The starting design was a nanobody set against a protein from Myxococcia that contains a co-chaperone DjlA N-terminal domain.

Target sequence: MDVANKLAVCKVVAQAILSDAEITDEERAFLDKLMERYQLDPAQRREVLRRNVGDDPAELVRGIDDPGARETTLRELARAVATDGVLAAAEEQLLARVADALGIPREKVEDLIADAVLES

Starting nanobody: EVQLVESGGGLVQPGGSLRLSCAASGYAVSDLAVGWYRQAPGKGREFVAAILFTDPTNYADSVKGRFTISRDNSKNTVYLQMNSLRAEDTAVYYCAAVPRSELGSAYWGQGTQVTVSS

Computed backbone of the complex, before any changes:
């Protein structure tokens, strides 16, 4: 996956967790580890974290054309918002909206969400 | 609603095999995503393996090639076949399930003890 798609994935995850009224230490640590795994430099990390709270993560995904990046975005987002085997109704609805915007089939969305809940 | 009962644990020598069962009731296992976890004394609970709704399987690196997760719809049961067991596999093993109709919730069994010792 090229760097433009890596940035796009990180931006969607960042927008989702920073749109919450209160970011948790776990959510921030997840994002930091994701950016480290993608080897983002300090300028790129600043670009990821530069979010307007009112923006919708589902609108950010419309610019992601690569099918692999689309699936990766949903997977990383599901992992970021699942906590202790629990996914709140608001986060489930967010994942559904993002999955629709990404054009991911329902069966695959169910697997990805369940996987994230089971692994958290 | 979903109730899970683990069984099949016991004492086994290193290199041996065990098959754990996770029997589900209250829900068809074909509509459950199921994971296995384990917890050794003094340690946190760790993921072992999962089987999802469309039967993709995931394994922890520490068990790949040795453990196999499978589903038997006729017995409403998920199995964990554990081969080439090592002392470090000693733990209480738990199954957990996520229903297709309730993706935000995991239901847990009570656990079964596996002890690998010579």
């Amino acid at each position: 996956m090229d760097v433009a798609n890596k940035l796009a994935v990180c931006k969607v995850v960042a927008q989702a967790i920073l749109s919450d009224a209160e970011i948790t230490d776990e959510e921030r640590a997840f994002l930091d580890k994701l950016m480290e795994r993608y080897q983002l430099d300090p300028a790129q990390r600043r670009e990821v974290l530069r979010r307007n709270v009112g923006d919708d993560p589902a609108e950010l995904v419309r610019g992601i054309d690569d099918p692999g990046a689309r699936e990766t975005t949903l997977r990383e987002l599901a992992r970021a918002v699942a906590t202790d085997g629990v996914l709140a109704a608001a986060e489930e609805q967010l994942l559904a909206r993002v999955a629709d915007a990404l054009g991911i089939p329902r069966e695959k969305v169910e697997d990805l969400i369940a996987d994230a809940v089971l692994e958290s | 609603e979903v109730q899970l009962v683990e069984s099949g644990g016991g004492l086994v020598q290193p290199g041996g095999s065990l098959r754990l069962s996770c029997a589900a009731s209250g829900y068809a296992v074909s509509d459950l995503a199921v994971g296995w976890y384990r917890q050794a004394p003094g340690k946190g609970r760790e993921f072992v393996a999962a089987i999802l709704f469309t039967d993709p399987t995931n394994y922890a690196d520490s068990v790949k090639g040795r453990f196999t997760i499978s589903r038997d719809n006729s017995k409403n049961t998920v199995y964990l076949q554990m081969n080439s067991l090592r002392a470090e596999d000693t733990a209480v093993y738990y199954c957990a399930a996520v229903p297709r109709s309730e993706l935000g919730s995991a239901y847990w069994g009570q656990g079964t003890q596996v002890t690998v010792s010579s």

All structures, and all judgments of whether a change helped binding, came from computation rather than measurement. Numbering runs sequentially along each chain, not by an antibody scheme.

The nanobody lay along the target's acidic C-terminal helix. In CDR2, L52, F53, T54 and P56 gathered around target D111, while N58 hydrogen-bonded to target D115. In CDR3, V98 covered target A114, V117 and L118, R100 formed a salt bridge with target E110, and L103 rested against target E110 and I113. The G104 backbone paired with that of target loop residue L87, and framework Y37 hydrogen-bonded to the backbone of target L118.

## Candidate 1

L52S, T54S and L103I were strongly disfavored by the calculation. S52 gained a hydrogen bond to target D115, but N58 lost its own. S54 kept a side-chain bond to target D111 without threonine's packing or backbone bond, while I103 had the same neighbors as leucine. The thinner CDR2 contact may have been responsible.

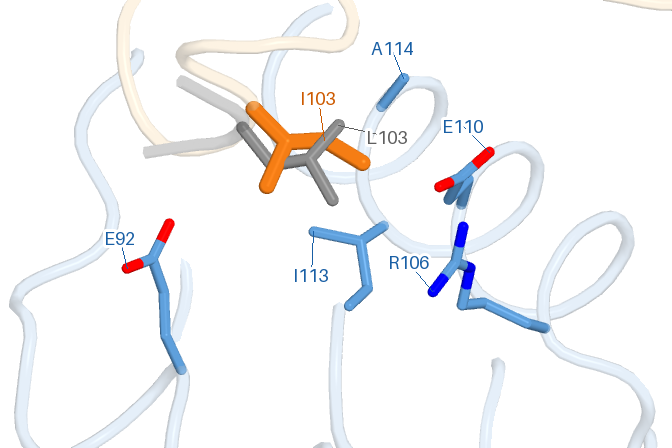
L103I near target E110 and I113, with the old side chain gray, the new one orange and target residues blue. Only one of the repeated predictions is pictured each time, with dashes for its possible hydrogen bonds; the description keeps to bonds found in a majority of the models.

## Candidate 2

G35W, A50M and L52N made the nanobody far less likely to bind, by the model, and it could not be placed reliably. G35 and A50 had only grazed target L118, so enlarging both may have crowded that area. N52 also replaced a leucine that had lain against target D111 and D115.

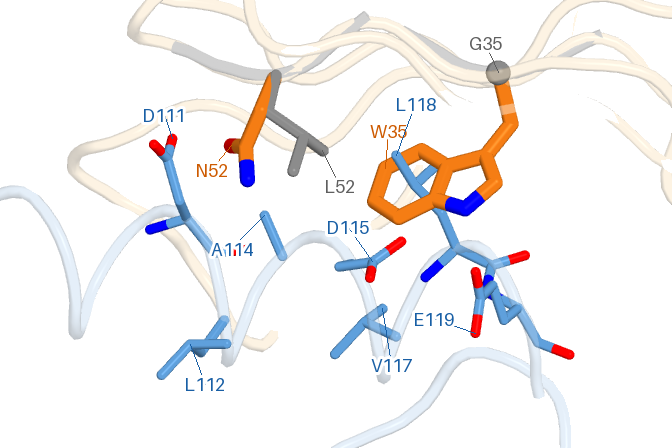
L52N and G35W, laid onto the earlier design's pose, near target D111, D115 and L118.

## Candidate 3

With L52F, F53A and N58D, predicted affinity fell sharply and the pose became uncertain. Alanine removed the ring that had spanned target E110, D111 and A114. Aspartate put a negative charge on the former hydrogen-bond partner of target D115, plausibly causing repulsion.

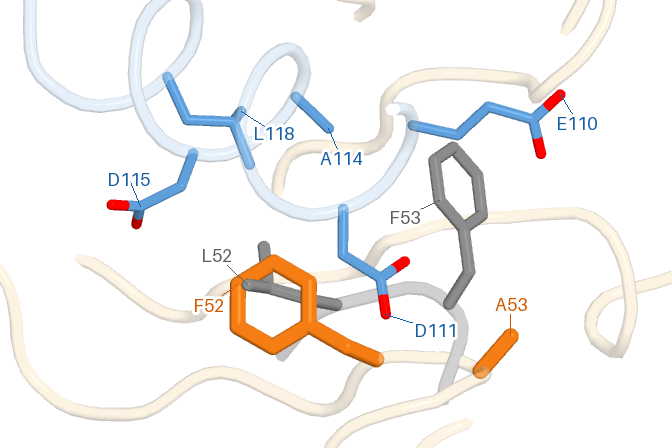
L52F and F53A beside target E110, D111, A114 and D115.

## Candidate 4

A50L and P56K were favored by the calculation and were carried forward as the running best. Where alanine had scarcely reached target L118, leucine packed against both L118 and E119. K56 made less contact with target D111 than proline had, and N58 lost its bond to target D115. Better nonpolar coverage could explain the gain, as could added positive charge near an acidic helix. The changes were not tested separately.

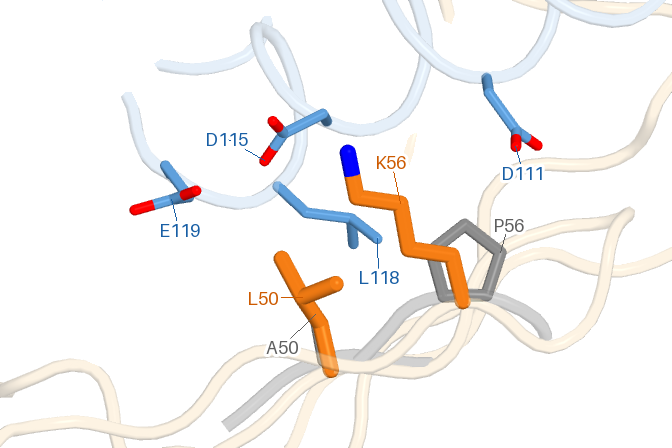
A50L and P56K with target D111, D115, L118 and E119.

## Candidate 5

L52K and L103Y greatly decreased predicted affinity, leaving no dependable pose. The leucines had covered target D111, A114 and D115 from CDR2, and target E110 and I113 from CDR3. No modelled contacts were available to explain why their replacements fared poorly.

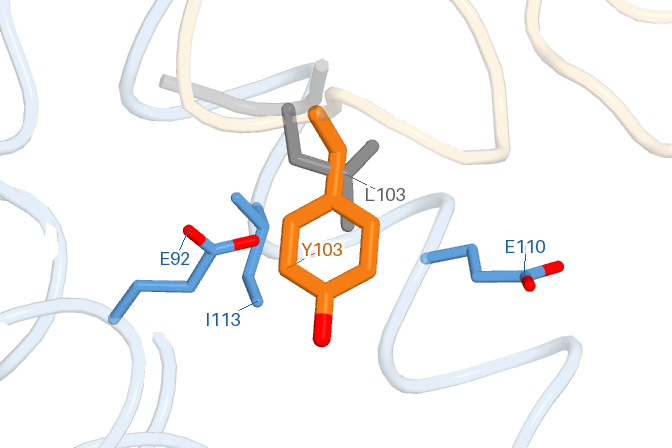
L103Y near target E92, E110 and I113.

## Candidate 6

L52K, L103Y and A106N left predicted affinity about level with the running best and were not retained. K52 formed a salt bridge with target D115, and N58 regained its bond there. Y103 lay against target L87, E92 and I113 and paired its backbone with L87. N106 hydrogen-bonded to the backbone of target G85, which alanine had only brushed. These gains may have been offset by lost packing, of L50 against target E119 and V98 against target A114.

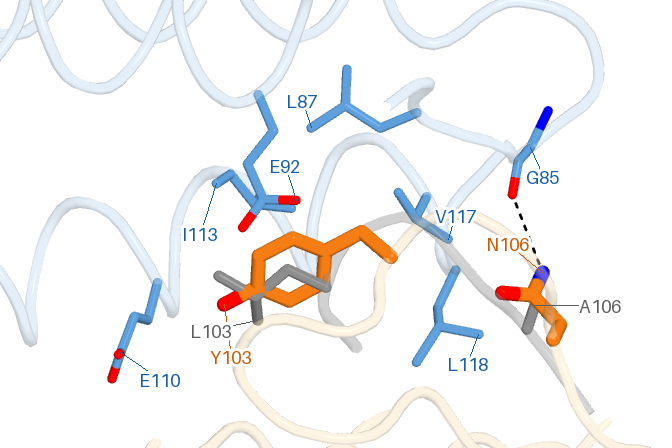
L103Y and A106N with target G85, L87, E92 and I113.

## Candidate 7

L103Y and A106N, with L52 left in place, were disfavored by the calculation. Y103 again reached target L87 and E92, but neither it nor G104 made a backbone bond to L87, and N106 merely skimmed target G85 and V117. This sequence differed from candidate 6 only at position 52, so lysine was preferable in this setting, probably through its salt bridge.

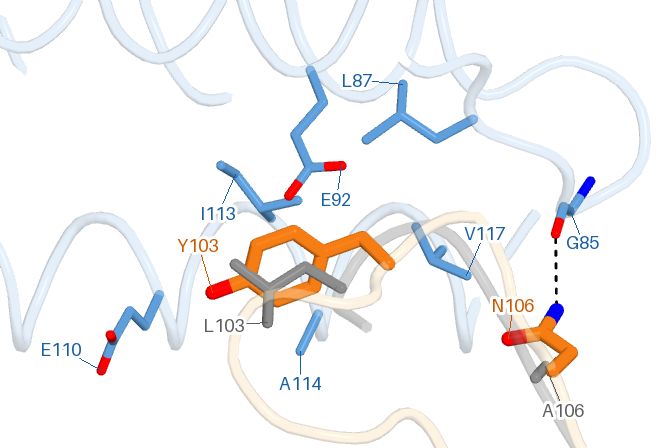
L103Y and A106N near target G85, L87, E92 and E110.

## Candidate 8

A33I, T54S and V98I made binding much less likely, by the model, which found no reliable placement. A33 and V98 both faced target A114 and L118, where a pair of isoleucines may have been too bulky. Serine also removed a methyl group from the threonine that held target D111.

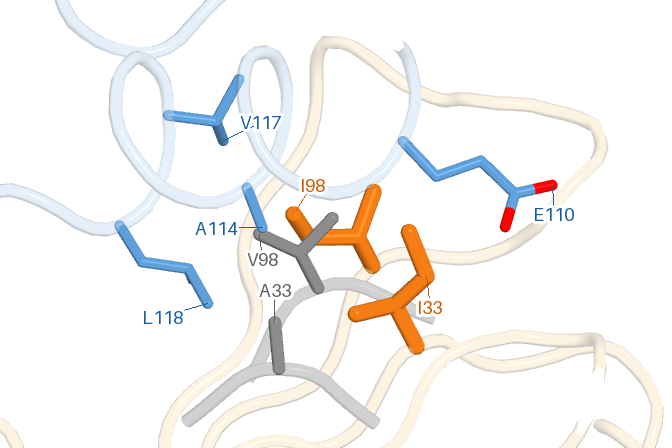
V98I and A33I facing target A114, V117 and L118.

## Candidate 9

Predicted affinity dropped steeply with F53I and R100M, and the binding position was unresolved. Both original residues had contacted target E110. Methionine could not reproduce arginine's salt bridge, and isoleucine lacked the broad ring that had also covered target A114. Either loss could have mattered.

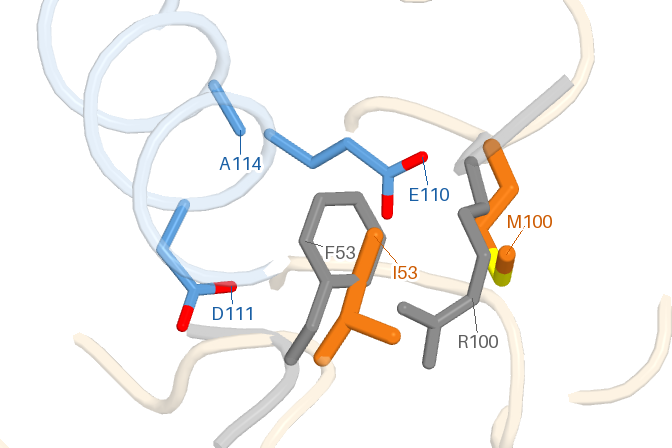
F53I and R100M beside target E110, D111 and A114.

## Candidate 10

The combination of L52A, L103P and G104R was heavily disfavored by the calculation and gave no trustworthy pose. Alanine shortened a side chain lying on the target helix. Proline, which is rigid and has no backbone NH, may have distorted CDR3 just where G104 had bonded to target L87.

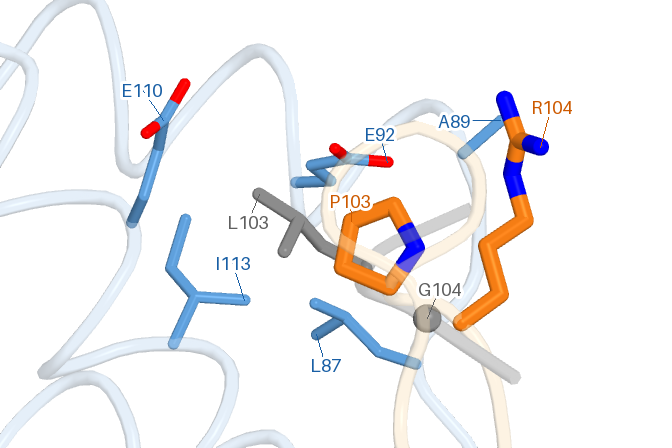
G104R and L103P near target L87, E92 and I113.

## Candidate 11

V34S, L52F and G104D caused a large decrease in predicted affinity. The nanobody shifted: Y37 lost its bond to target L118, and L50 left target L118 and E119. F52 still met target D111 and D115, while D104 touched target L87 without the backbone bond. S34 lost valine's faint contact with target L118. Because this position usually points into the nanobody core, serine may also have loosened the fold.

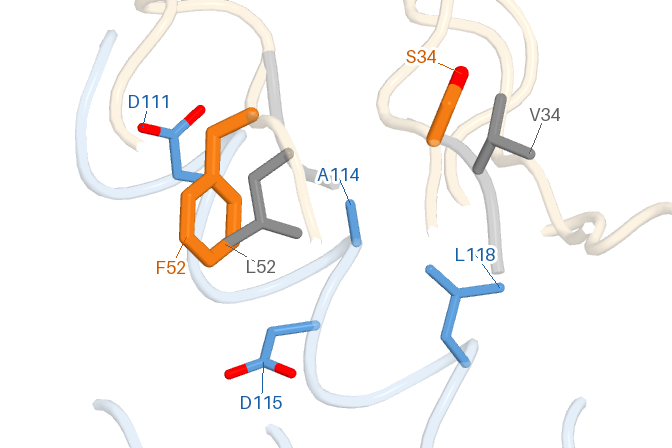
L52F and V34S with target D111, A114, D115 and L118.

## Candidate 12

With L50A, L52T and K56G, the nanobody was less likely to bind, by the model. A50 gave up the packing against target L118 and E119, T52 retained only target D111, and G56 made no lasting contact. Shrinking these side chains apparently left the helix less well covered.

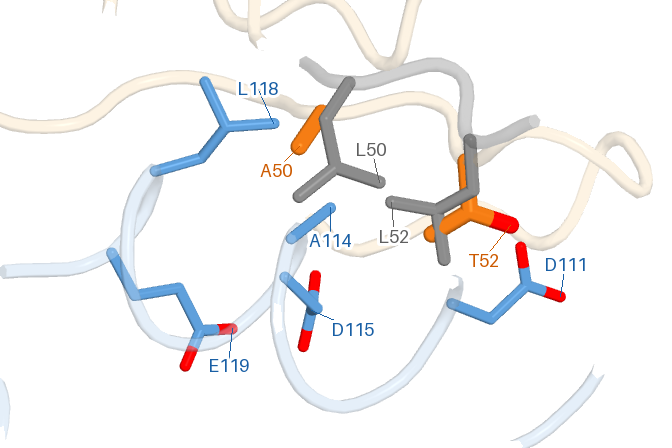
L52T and L50A along target D111, D115, L118 and E119.

## Candidate 13

L50A and L52S decreased predicted affinity. A50 fell out of contact, and although S52 hydrogen-bonded to target D111, T54 lost its backbone bond to that residue. K56 was still present, so its charge was evidently not enough to offset the smaller side chains.

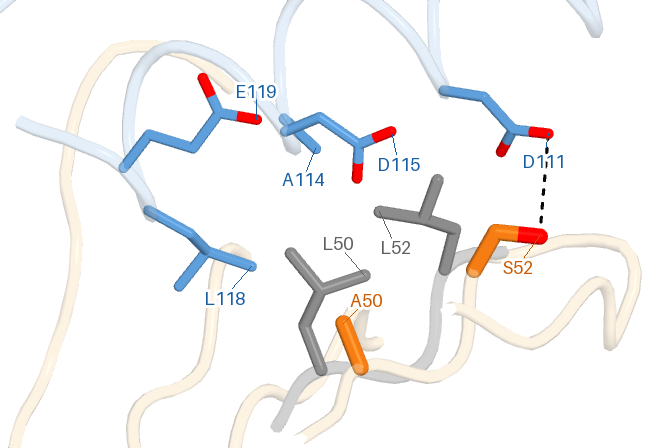
L52S and L50A along target D111, D115 and L118.

## Candidate 14

The calculation strongly disfavored A33S, T54D and V98Y, and could not settle on a pose. D54 put a carboxylate where threonine had bonded to acidic target D111. Tyrosine may have overfilled valine's site against target A114, V117 and L118, next to the newly polar S33.

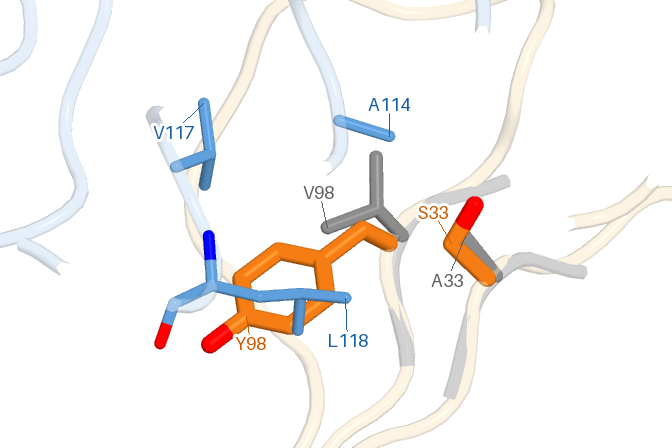
V98Y and A33S, laid onto the earlier design's pose, near target A114, V117 and L118.

## Candidate 15

L52K, L103Y and G104D increased predicted affinity and were carried forward, joining A50L and P56K in the running best. K52 formed the salt bridge with target D115, and N58 engaged target D115 and E119. Y103 lay against target L87, E92 and I113, and the backbones of both Y103 and D104 bonded to L87. L50 lost contact with target E119, and V98 with target A114.

Only G104D separated this sequence from candidate 5, so aspartate helped in this setting. Its contacts did not show why, since glycine could make the same backbone bond. An effect on loop shape was possible, although the same change had been part of the disfavored candidate 11.

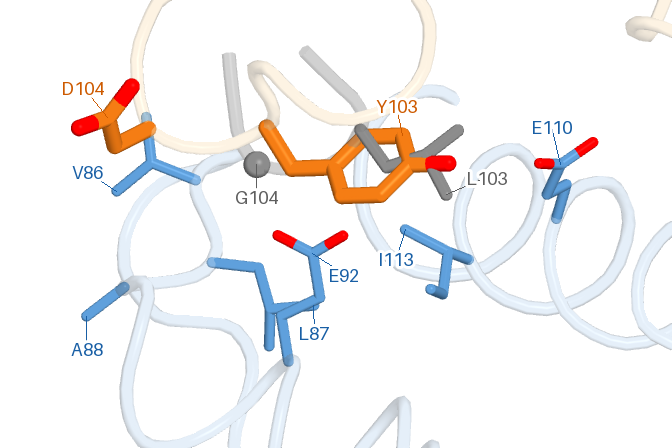
L103Y and G104D beside target V86, L87, E92 and I113.

## Candidate 16

D55G and E102Q left predicted affinity essentially unchanged and were not retained. Neither position contacted the target consistently, before or after. S101 gained a hydrogen bond to target E92, while D104 lost its bond to target L87. Removing these outlying negative charges brought no evident benefit.

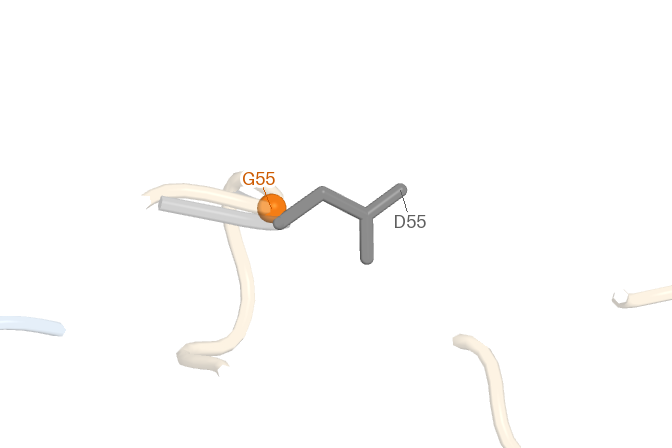
D55G, with no target residue close enough to be drawn.

## The resulting design

Candidate 15 was the best overall, carrying A50L, L52K, P56K, L103Y and G104D. It was more likely to bind than the starting design, by the model, with moderate confidence in the interface.

Final nanobody: EVQLVESGGGLVQPGGSLRLSCAASGYAVSDLAVGWYRQAPGKGREFVALIKFTDKTNYADSVKGRFTISRDNSKNTVYLQMNSLRAEDTAVYYCAAVPRSEYDSAYWGQGTQVTVSS

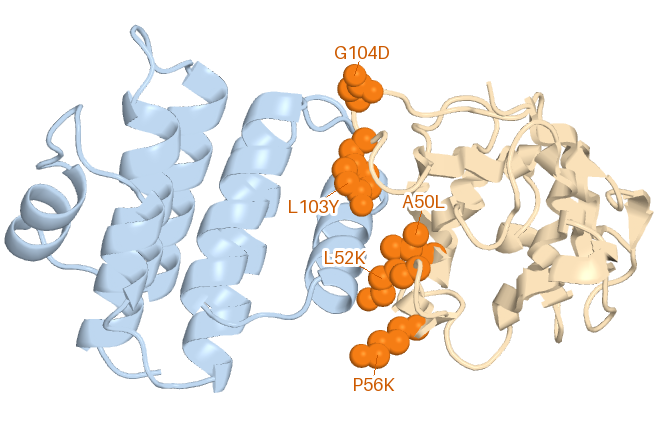
The final complex, with the target pale blue, the nanobody pale orange and side chains that differ from the start as orange spheres.

The predictions favored meeting the target helix's acidic residues with positive charges and hydrogen-bond donors: R100 at target E110, T54 at D111, and K52 and N58 at D115. They also favored covering its nonpolar face, with the F53 ring at target A114 and moderately sized V98 and L50 around target L118, whose backbone was held by Y37. At the target loop, they favored Y103 against L87 and I113, with backbone pairing to L87. The K52 and Y103 pair improved the prediction only when D104 accompanied it.

Because changes were always combined, the cautions are tentative. The predictions argued against acidic side chains at nanobody positions 54 and 58, small ones at 50 and 52, added bulk at 33, 35 and 98, proline at 103, and loss of the F53 ring or the R100 charge.